# Substitutions in a helical minibinder against UPF0301 protein A2Z12_09195

## The starting design

The starting design was a 78-residue, three-helix minibinder that laid its second helix across strands and loops of UPF0301 protein A2Z12_09195, from unclassified Actinomycetota. All structures and outcomes here were computed, by predicting each complex and scoring its interface, rather than measured.

Target: MSLLGSLLVASPTMRDANFAGTVVLVCAHEQEGALGVVLNRPTELPVAEHLPEWSGRVAPPAVVFVGGPMQVEVAIAIATTAGDVAEWTAVVGDAGIIDVSSVPADASIARARVFAGYAGWDAAQLEAEVIAGDWLVVPATRDDPFDPDPAGLRRRVLARQTDNTRFYTSFPDDPRLN

Starting binder: SLIVILEAMSVLERLREELRRLRREIRETDSPEERRRLEELKSEYIRYYLMFKRGVDRFGDSDELLERSVDFYRRFLQ

Folding the sequences together gives this model.
């Protein structure tokens, strides 16, 4: 079972502050573990000030996003590319993952979103969390990683689903997670 | 070529060996701070394994691109 290219929508009962209210894109899923980025936690850190070579490449809002709690000093991008970039691997449609520090200066990047840190799962961990009901699994679209309104993303993703999943669009978040 | 593919599989096996060692060390450590350090390192090795394996699957027919990927991860493993 591979969840590559899926969205993980945090259950309303998610208590981990790193993930409550989040929508996570699964960027890799193998036997040794999984990797994802949180799509709906923008910061106030402008890309132009912190990663100036990426300033013209990022989709609005042009800020760094929090990708997750692991290795927050590592910058990861989800990007579309017009050519073969060796460090780029496809995730959903023409959107793929790339380590910002590995990108050649001449890489052809059409649009991007930059994340500080990521969500990581050890072997079998993501599968167990899905079985336990921690995440609703929804297919991603190629545009989801670049959504210009991250605050509304969770609601819109849930509204795309069947009647059973729409229940989550109205569930209040636990206020203690602020 | 077969040689480059075998080199790539050797790198994957080394990453898996390091992950097994880290998982064991995390189970055995009593220190919360050392556990946090080992968990961070484990997360880094998992990320490199996932990215490298995806690269092997993508570039298996291109010796030049695969060799660059193999070289990068060999240096990381040193």
């Amino acid at each position: 079972m591979s969840l590559l290219g899926s969205l993980l929508v945090a259950s309303p009962t998610m208590r981990d502050a790193n993930f409550a209210g989040t929508v996570v894109l699964v960027c890799a899923h193998e036997q040794e573990g999984a990797l994802g980025v949180v799509l709906n936690r923008p910061t106030e850190l402008p890309v132009a000030e912190h990663l100036p070579e990426w300033s013209g490449r990022v989709a609005p809002p042009a800020v760094v996003f929090v990708g997750g709690p692991m290795q927050v000093e590592v910058a990861i991008a989800i990007a579309t590319t017009a050519g073969d970039v060796a460090e780029w691997t496809a995730v959903v449609g023409d959107a793929g993952i790339i380590d910002v520090s590995s990108v050649p200066a001449d890489a052809s990047i059409a649009r991007a979103r930059v994340f500080a840190g990521y969500a990581g799962w050890d072997a079998a961990q993501l599968e167990a969390e899905v079985i336990a009901g921690d995440w609703l699994v929804v297919p991603a679209t190629r545009d989801d990683p670049f959504d210009p309104d991250p605050a509304g993303l969770r609601r819109r993703v849930l509204a795309r689903q069947t009647d059973n999943t729409r229940f989550y669009t109205s569930f209040p978040d636990d206020p203690r997670l602020n | 070529s077969l040689i480059v593919i075998l080199e790539a599989m050797s790198v994957l096996e080394r990453l898996r060996e390091e992950l097994r060692r880290l998982r064991r060390e995390i189970r055995e450590t009593d220190s919360p701070e050392e556990r946090r350090r080992l968990e961070e390192l484990k997360s880094e090795y998992i990320r490199y394994y996932l990215m490298f394996k995806r690269g092997v699957d993508r570039f298996g027919d291109s010796d030049e691109l695969l060799e660059r990927s193999v070289d990068f991860y060999r240096r990381f493993l040193q």

In the middle of helix 2, binder L50 rested on target A28, E30, G33, A34 and L35, while binder R47 lay against target L35, V74 and Y118. Basic residues flanked this centre. On one side, binder R16, R23 and K42 formed salt bridges with an acidic patch made of target E32 and D122. On the other, binder R54 and R58 engaged the target segment from D84 to A90.

Each design was made from the incumbent, the best design so far, and compared with it.

## Design 1: R58W

With R58W, the modelled interface deteriorated sharply. R58, on helix 2, had formed a salt bridge with target D84 and hydrogen bonds to the backbone of target V85 and W88. Tryptophan has no charge and only one side-chain donor, so it probably could not hold this loop. The variant could not be placed reliably and was dropped.

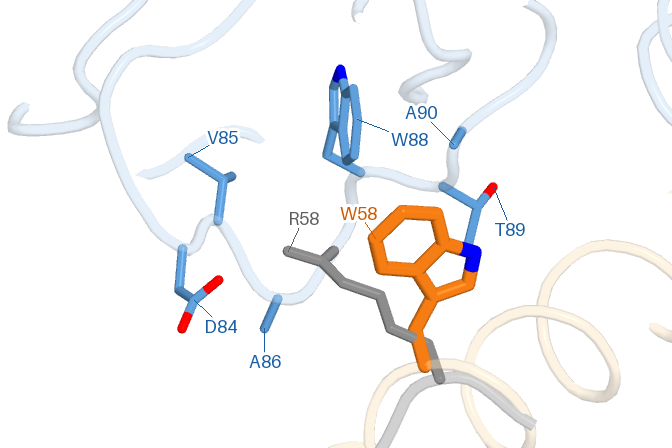
R58W overlaid on the earlier pose near target D84, V85 and W88, with the old side chain gray, the new one orange and target residues blue. In every panel, a dashed line is a polar contact in that particular model; the discussion ignores those that don't recur across predictions.

## Design 2: L6Q

L6Q gave a better predicted binder and became the incumbent. Neither leucine nor glutamine at this helix 1 position made a consistent contact with the target, so the contacts did not explain the gain.

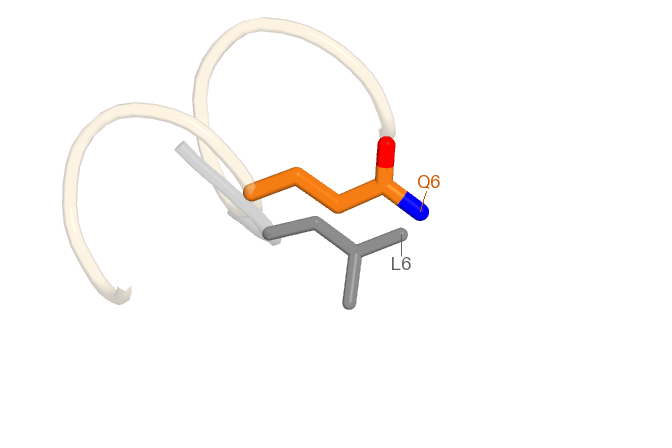
L6Q, with no target residue near enough to be drawn.

## Design 3: M51Q+R68L

M51Q+R68L was far inferior by the score and was discarded. M51 on helix 2 had touched target I97, and R68 on helix 3 had touched target A86; the variant had no dependable pose. Putting a polar amide against isoleucine may have been costly, but the two substitutions were not tested separately.

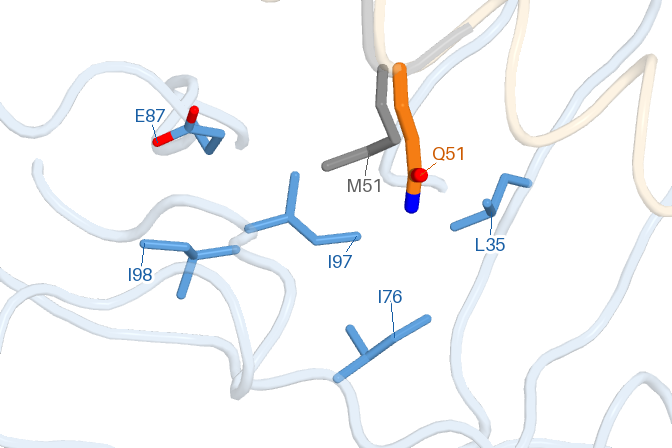
M51Q overlaid on the earlier pose near target L35, I76, I97 and I98.

## Design 4: S43H+G55I

Predicted binding was improved by S43H+G55I, and both helix 2 substitutions were carried forward. H43 lost the serine's side-chain hydrogen bond to target Y118 but kept the one from its own backbone, and it reached target M70, G120 and W121. G55 had only grazed target T89, whereas I55 packed against target E87. Both larger side chains plausibly filled unused space, though neither could be credited alone.

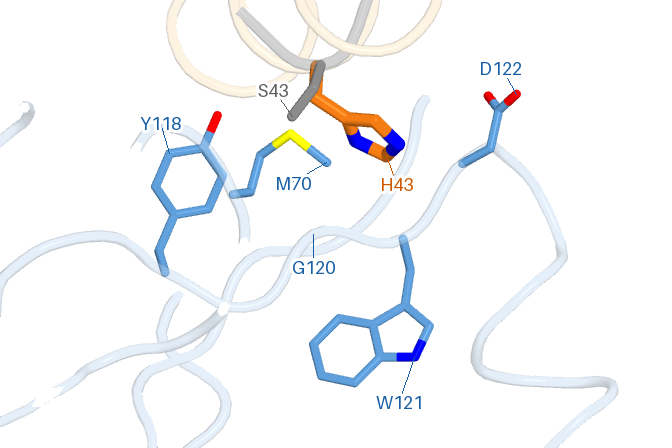
S43H among target M70, Y118, G120 and W121.

## Design 5: I46R

I46R left predicted binding essentially unchanged, and the incumbent stayed. I46, on helix 2, had lain against target G33 and D122. Arginine contacted target W121 and D122 and formed a salt bridge with the latter. However, binder H43 lost target G120 and W121, and binder E44 lost target Q71, so gains and losses may have cancelled.

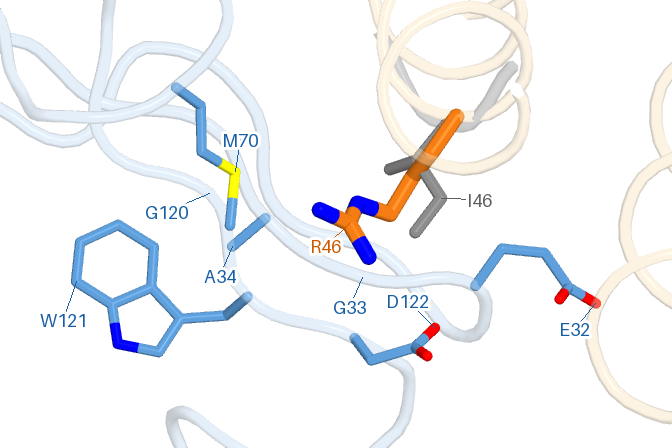
I46R near target G33, W121 and D122.

## Design 6: E44D+R54N

E44D+R54N was a poorer predicted binder and was not kept. D44 still touched target Q71, as the glutamate had. R54 had packed against target L4 and T89 and hydrogen-bonded to the backbone of target C27 and A90, but the shorter asparagine retained only T89. This suggested position 54 as the cause, although E44D could have contributed.

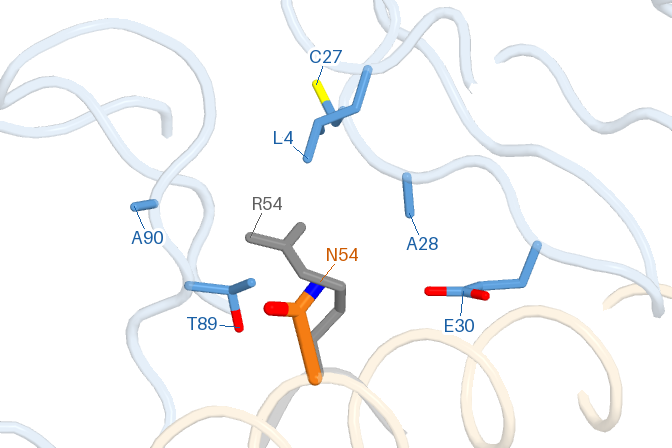
R54N near target L4, C27, T89 and A90.

## Design 7: F59Y

The modelled interface improved with F59Y, which joined the incumbent. F59, late in helix 2, had no persistent target contact in the preceding incumbent. Tyrosine hydrogen-bonded to the backbone of target V85 and W88. Its added hydroxyl probably suited this loop because the loop presented polar backbone groups that phenylalanine could not satisfy.

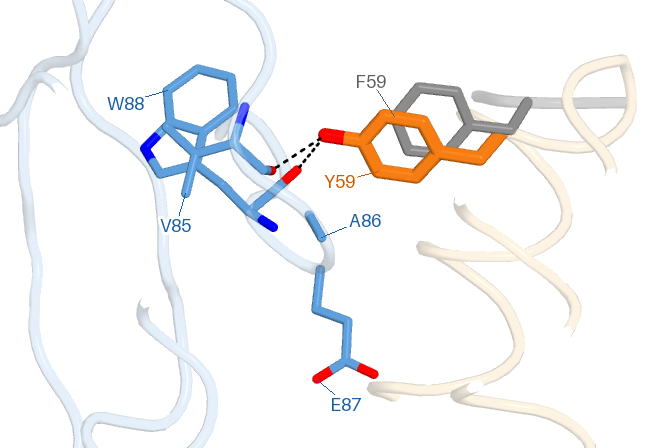
F59Y beside target V85, A86, E87 and W88.

## Design 8: K42R

K42R was about level with the incumbent by the score, so lysine remained. Both side chains at this helix 2 position lay against target D122 and formed a salt bridge with it. Either positive group appeared to serve.

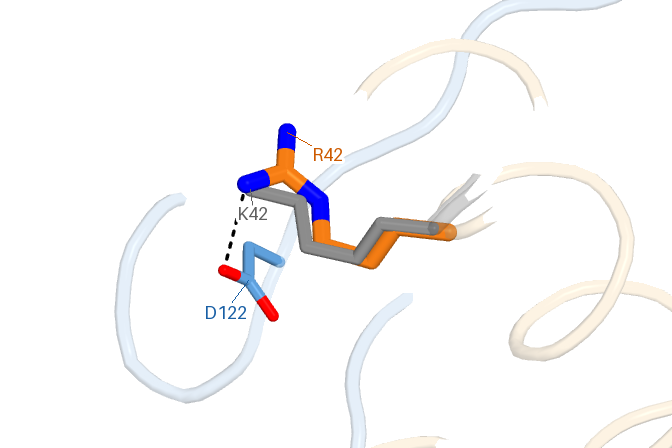
K42R beside target D122.

## Design 9: R54F

R54F greatly reduced predicted binding and was rejected. Phenylalanine preserved packing against target L4 and T89, but lost target A28 and the hydrogen bonds to T89 and the A90 backbone. Binder I55 and S69 also lost their contacts with target E87. Bulk alone seemed a poor replacement for arginine's hydrogen-bonding tip.

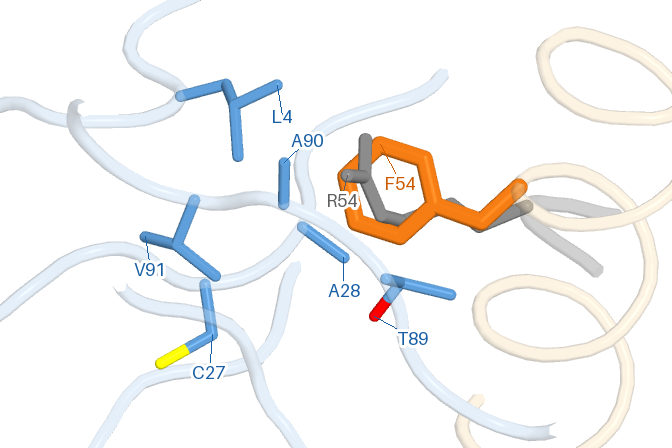
R54F near target L4, A28, T89 and A90.

## Design 10: R54E

R54E produced a much poorer predicted binder, and arginine was retained. Glutamate held none of the arginine's contacts, and the binder shifted on the target. Binder I55, R58 and Y59 lost contacts with target E87, T89 and W88, respectively. A carboxylate cannot donate hydrogen bonds to backbone carbonyls and may also have been repelled by this acidic surface. Together with the asparagine and phenylalanine variants, this suggested that the site favored both reach and hydrogen-bond donors.

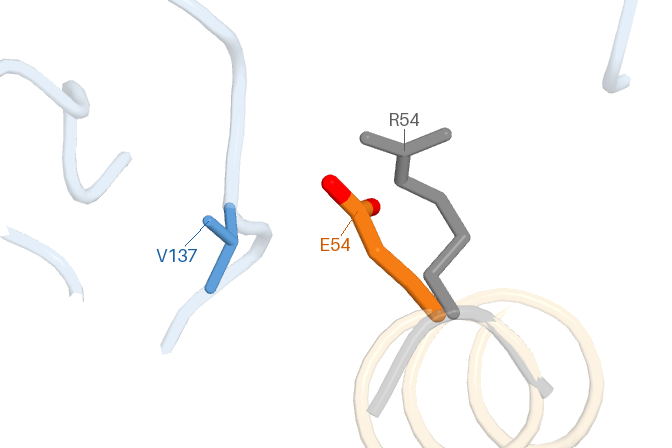
R54E, with the old binder overlaid on the new pose and target V137 drawn.

## Design 11: L19D

The modelled interface deteriorated markedly with L19D, which was set aside. L19, on helix 1, had packed against target E32, whereas aspartate made no lasting contact. Binder Y49 gained a hydrogen bond to E32, but binder R16 lost its packing there, and binder R23 lost both its salt bridge and its backbone hydrogen bond to that residue. The new negative charge probably repelled E32 or competed for the arginines.

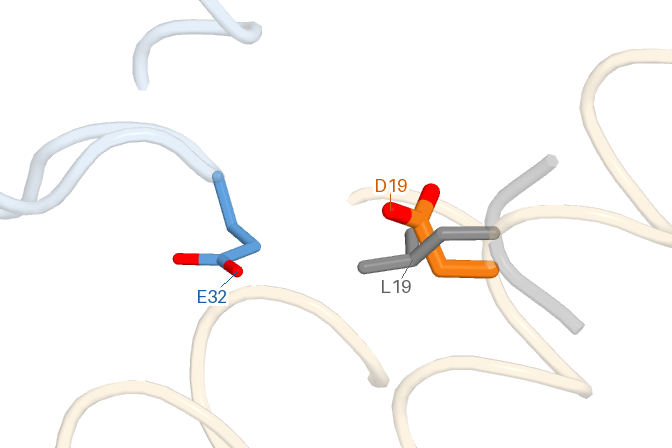
L19D beside target E32.

## Design 12: R16A+R23E

Predicted binding was severely reduced by R16A+R23E, and neither substitution was kept. Both helix 1 arginines had formed salt bridges with target E32, and R23 also with target D122. No reliable pose emerged for the variant. Removing two positive charges and adding a negative one likely made this face a poor match for the acidic patch, though each substitution's share was unknown.

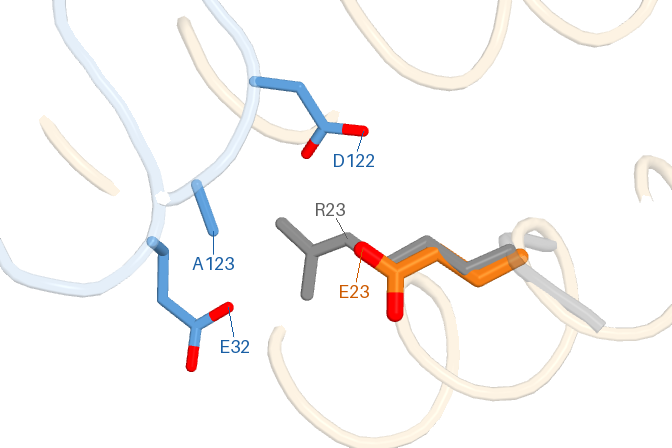
R23E overlaid on the earlier pose near target E32, D122 and A123.

## Design 13: I46R

I46R, now in the presence of Y59, again made no appreciable difference to predicted binding and was not adopted. Beyond isoleucine's contact with target D122, arginine added the salt bridge, packing against target W121 and a hydrogen bond to its backbone. Binder H43 and E44 lost the same contacts as before, which may have offset these additions.

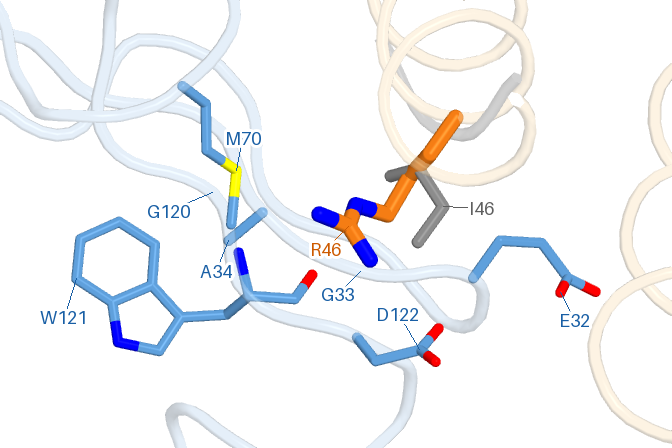
I46R near target G120, W121 and D122.

## Design 14: F76V

F76V was superior by the score and became the incumbent. Position 76, on helix 3, had no stable target contact with either side chain, leaving the improvement unexplained by contacts.

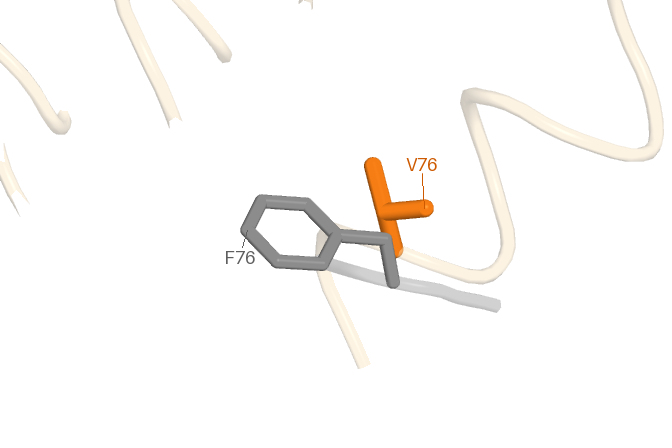
F76V, with no target residue within drawing range.

## Design 15: I46R

On the incumbent carrying V76, I46R left the modelled interface about as good as before, and isoleucine stayed. Arginine again engaged target W121 and D122, while binder H43 and E44 again lost contacts. Even new interactions elsewhere, including a salt bridge from binder R47 to target D99, brought no clear net gain.

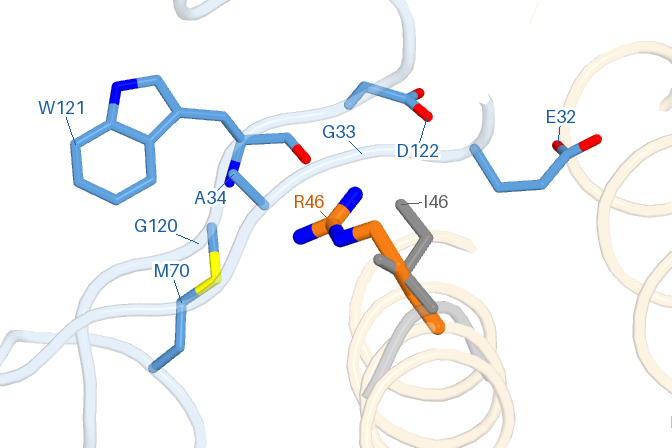
I46R with target M70, G120, W121 and D122.

## The final design

The best design was Design 14, carrying L6Q+S43H+G55I+F59Y+F76V. It was a far better predicted binder than the starting design, and its interface was modelled with confidence.

Final binder: SLIVIQEAMSVLERLREELRRLRREIRETDSPEERRRLEELKHEYIRYYLMFKRIVDRYGDSDELLERSVDFYRRVLQ

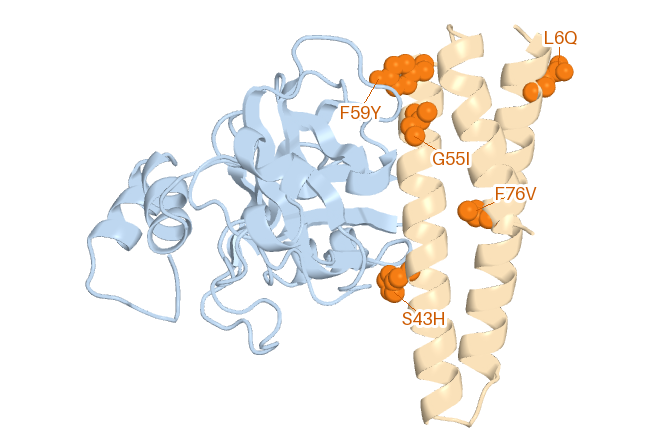
The final complex, with the target pale blue, the binder pale orange and side chains that differ from the start as orange spheres.

## What the predictions favored

The predictions favored a helix centred on binder R47, L50 and M51, packed against target L35, I97 and their neighbours, although none of these three was substituted alone. Target E32 and D122 were well matched by positive side chains at binder positions 16, 23 and 42, with nonpolar leucine at 19. Lysine and arginine were comparable at 42, as were isoleucine and arginine at 46, so an extra salt bridge was no guarantee of improvement.

The target segment from D84 to A90 favored side chains able to reach and hydrogen-bond to its backbone: arginine at binder positions 54 and 58, and tyrosine at 59. Binder H43 and I55 were favored as a pair that added packing, and Q6 and V76 helped without steady target contact.

The predictions argued against aromatic replacements for binder R54 or R58, acidic residues at 19 or 54, and stripping the positive charge that faced target E32. M51Q+R68L and E44D+R54N were also disfavored as pairs.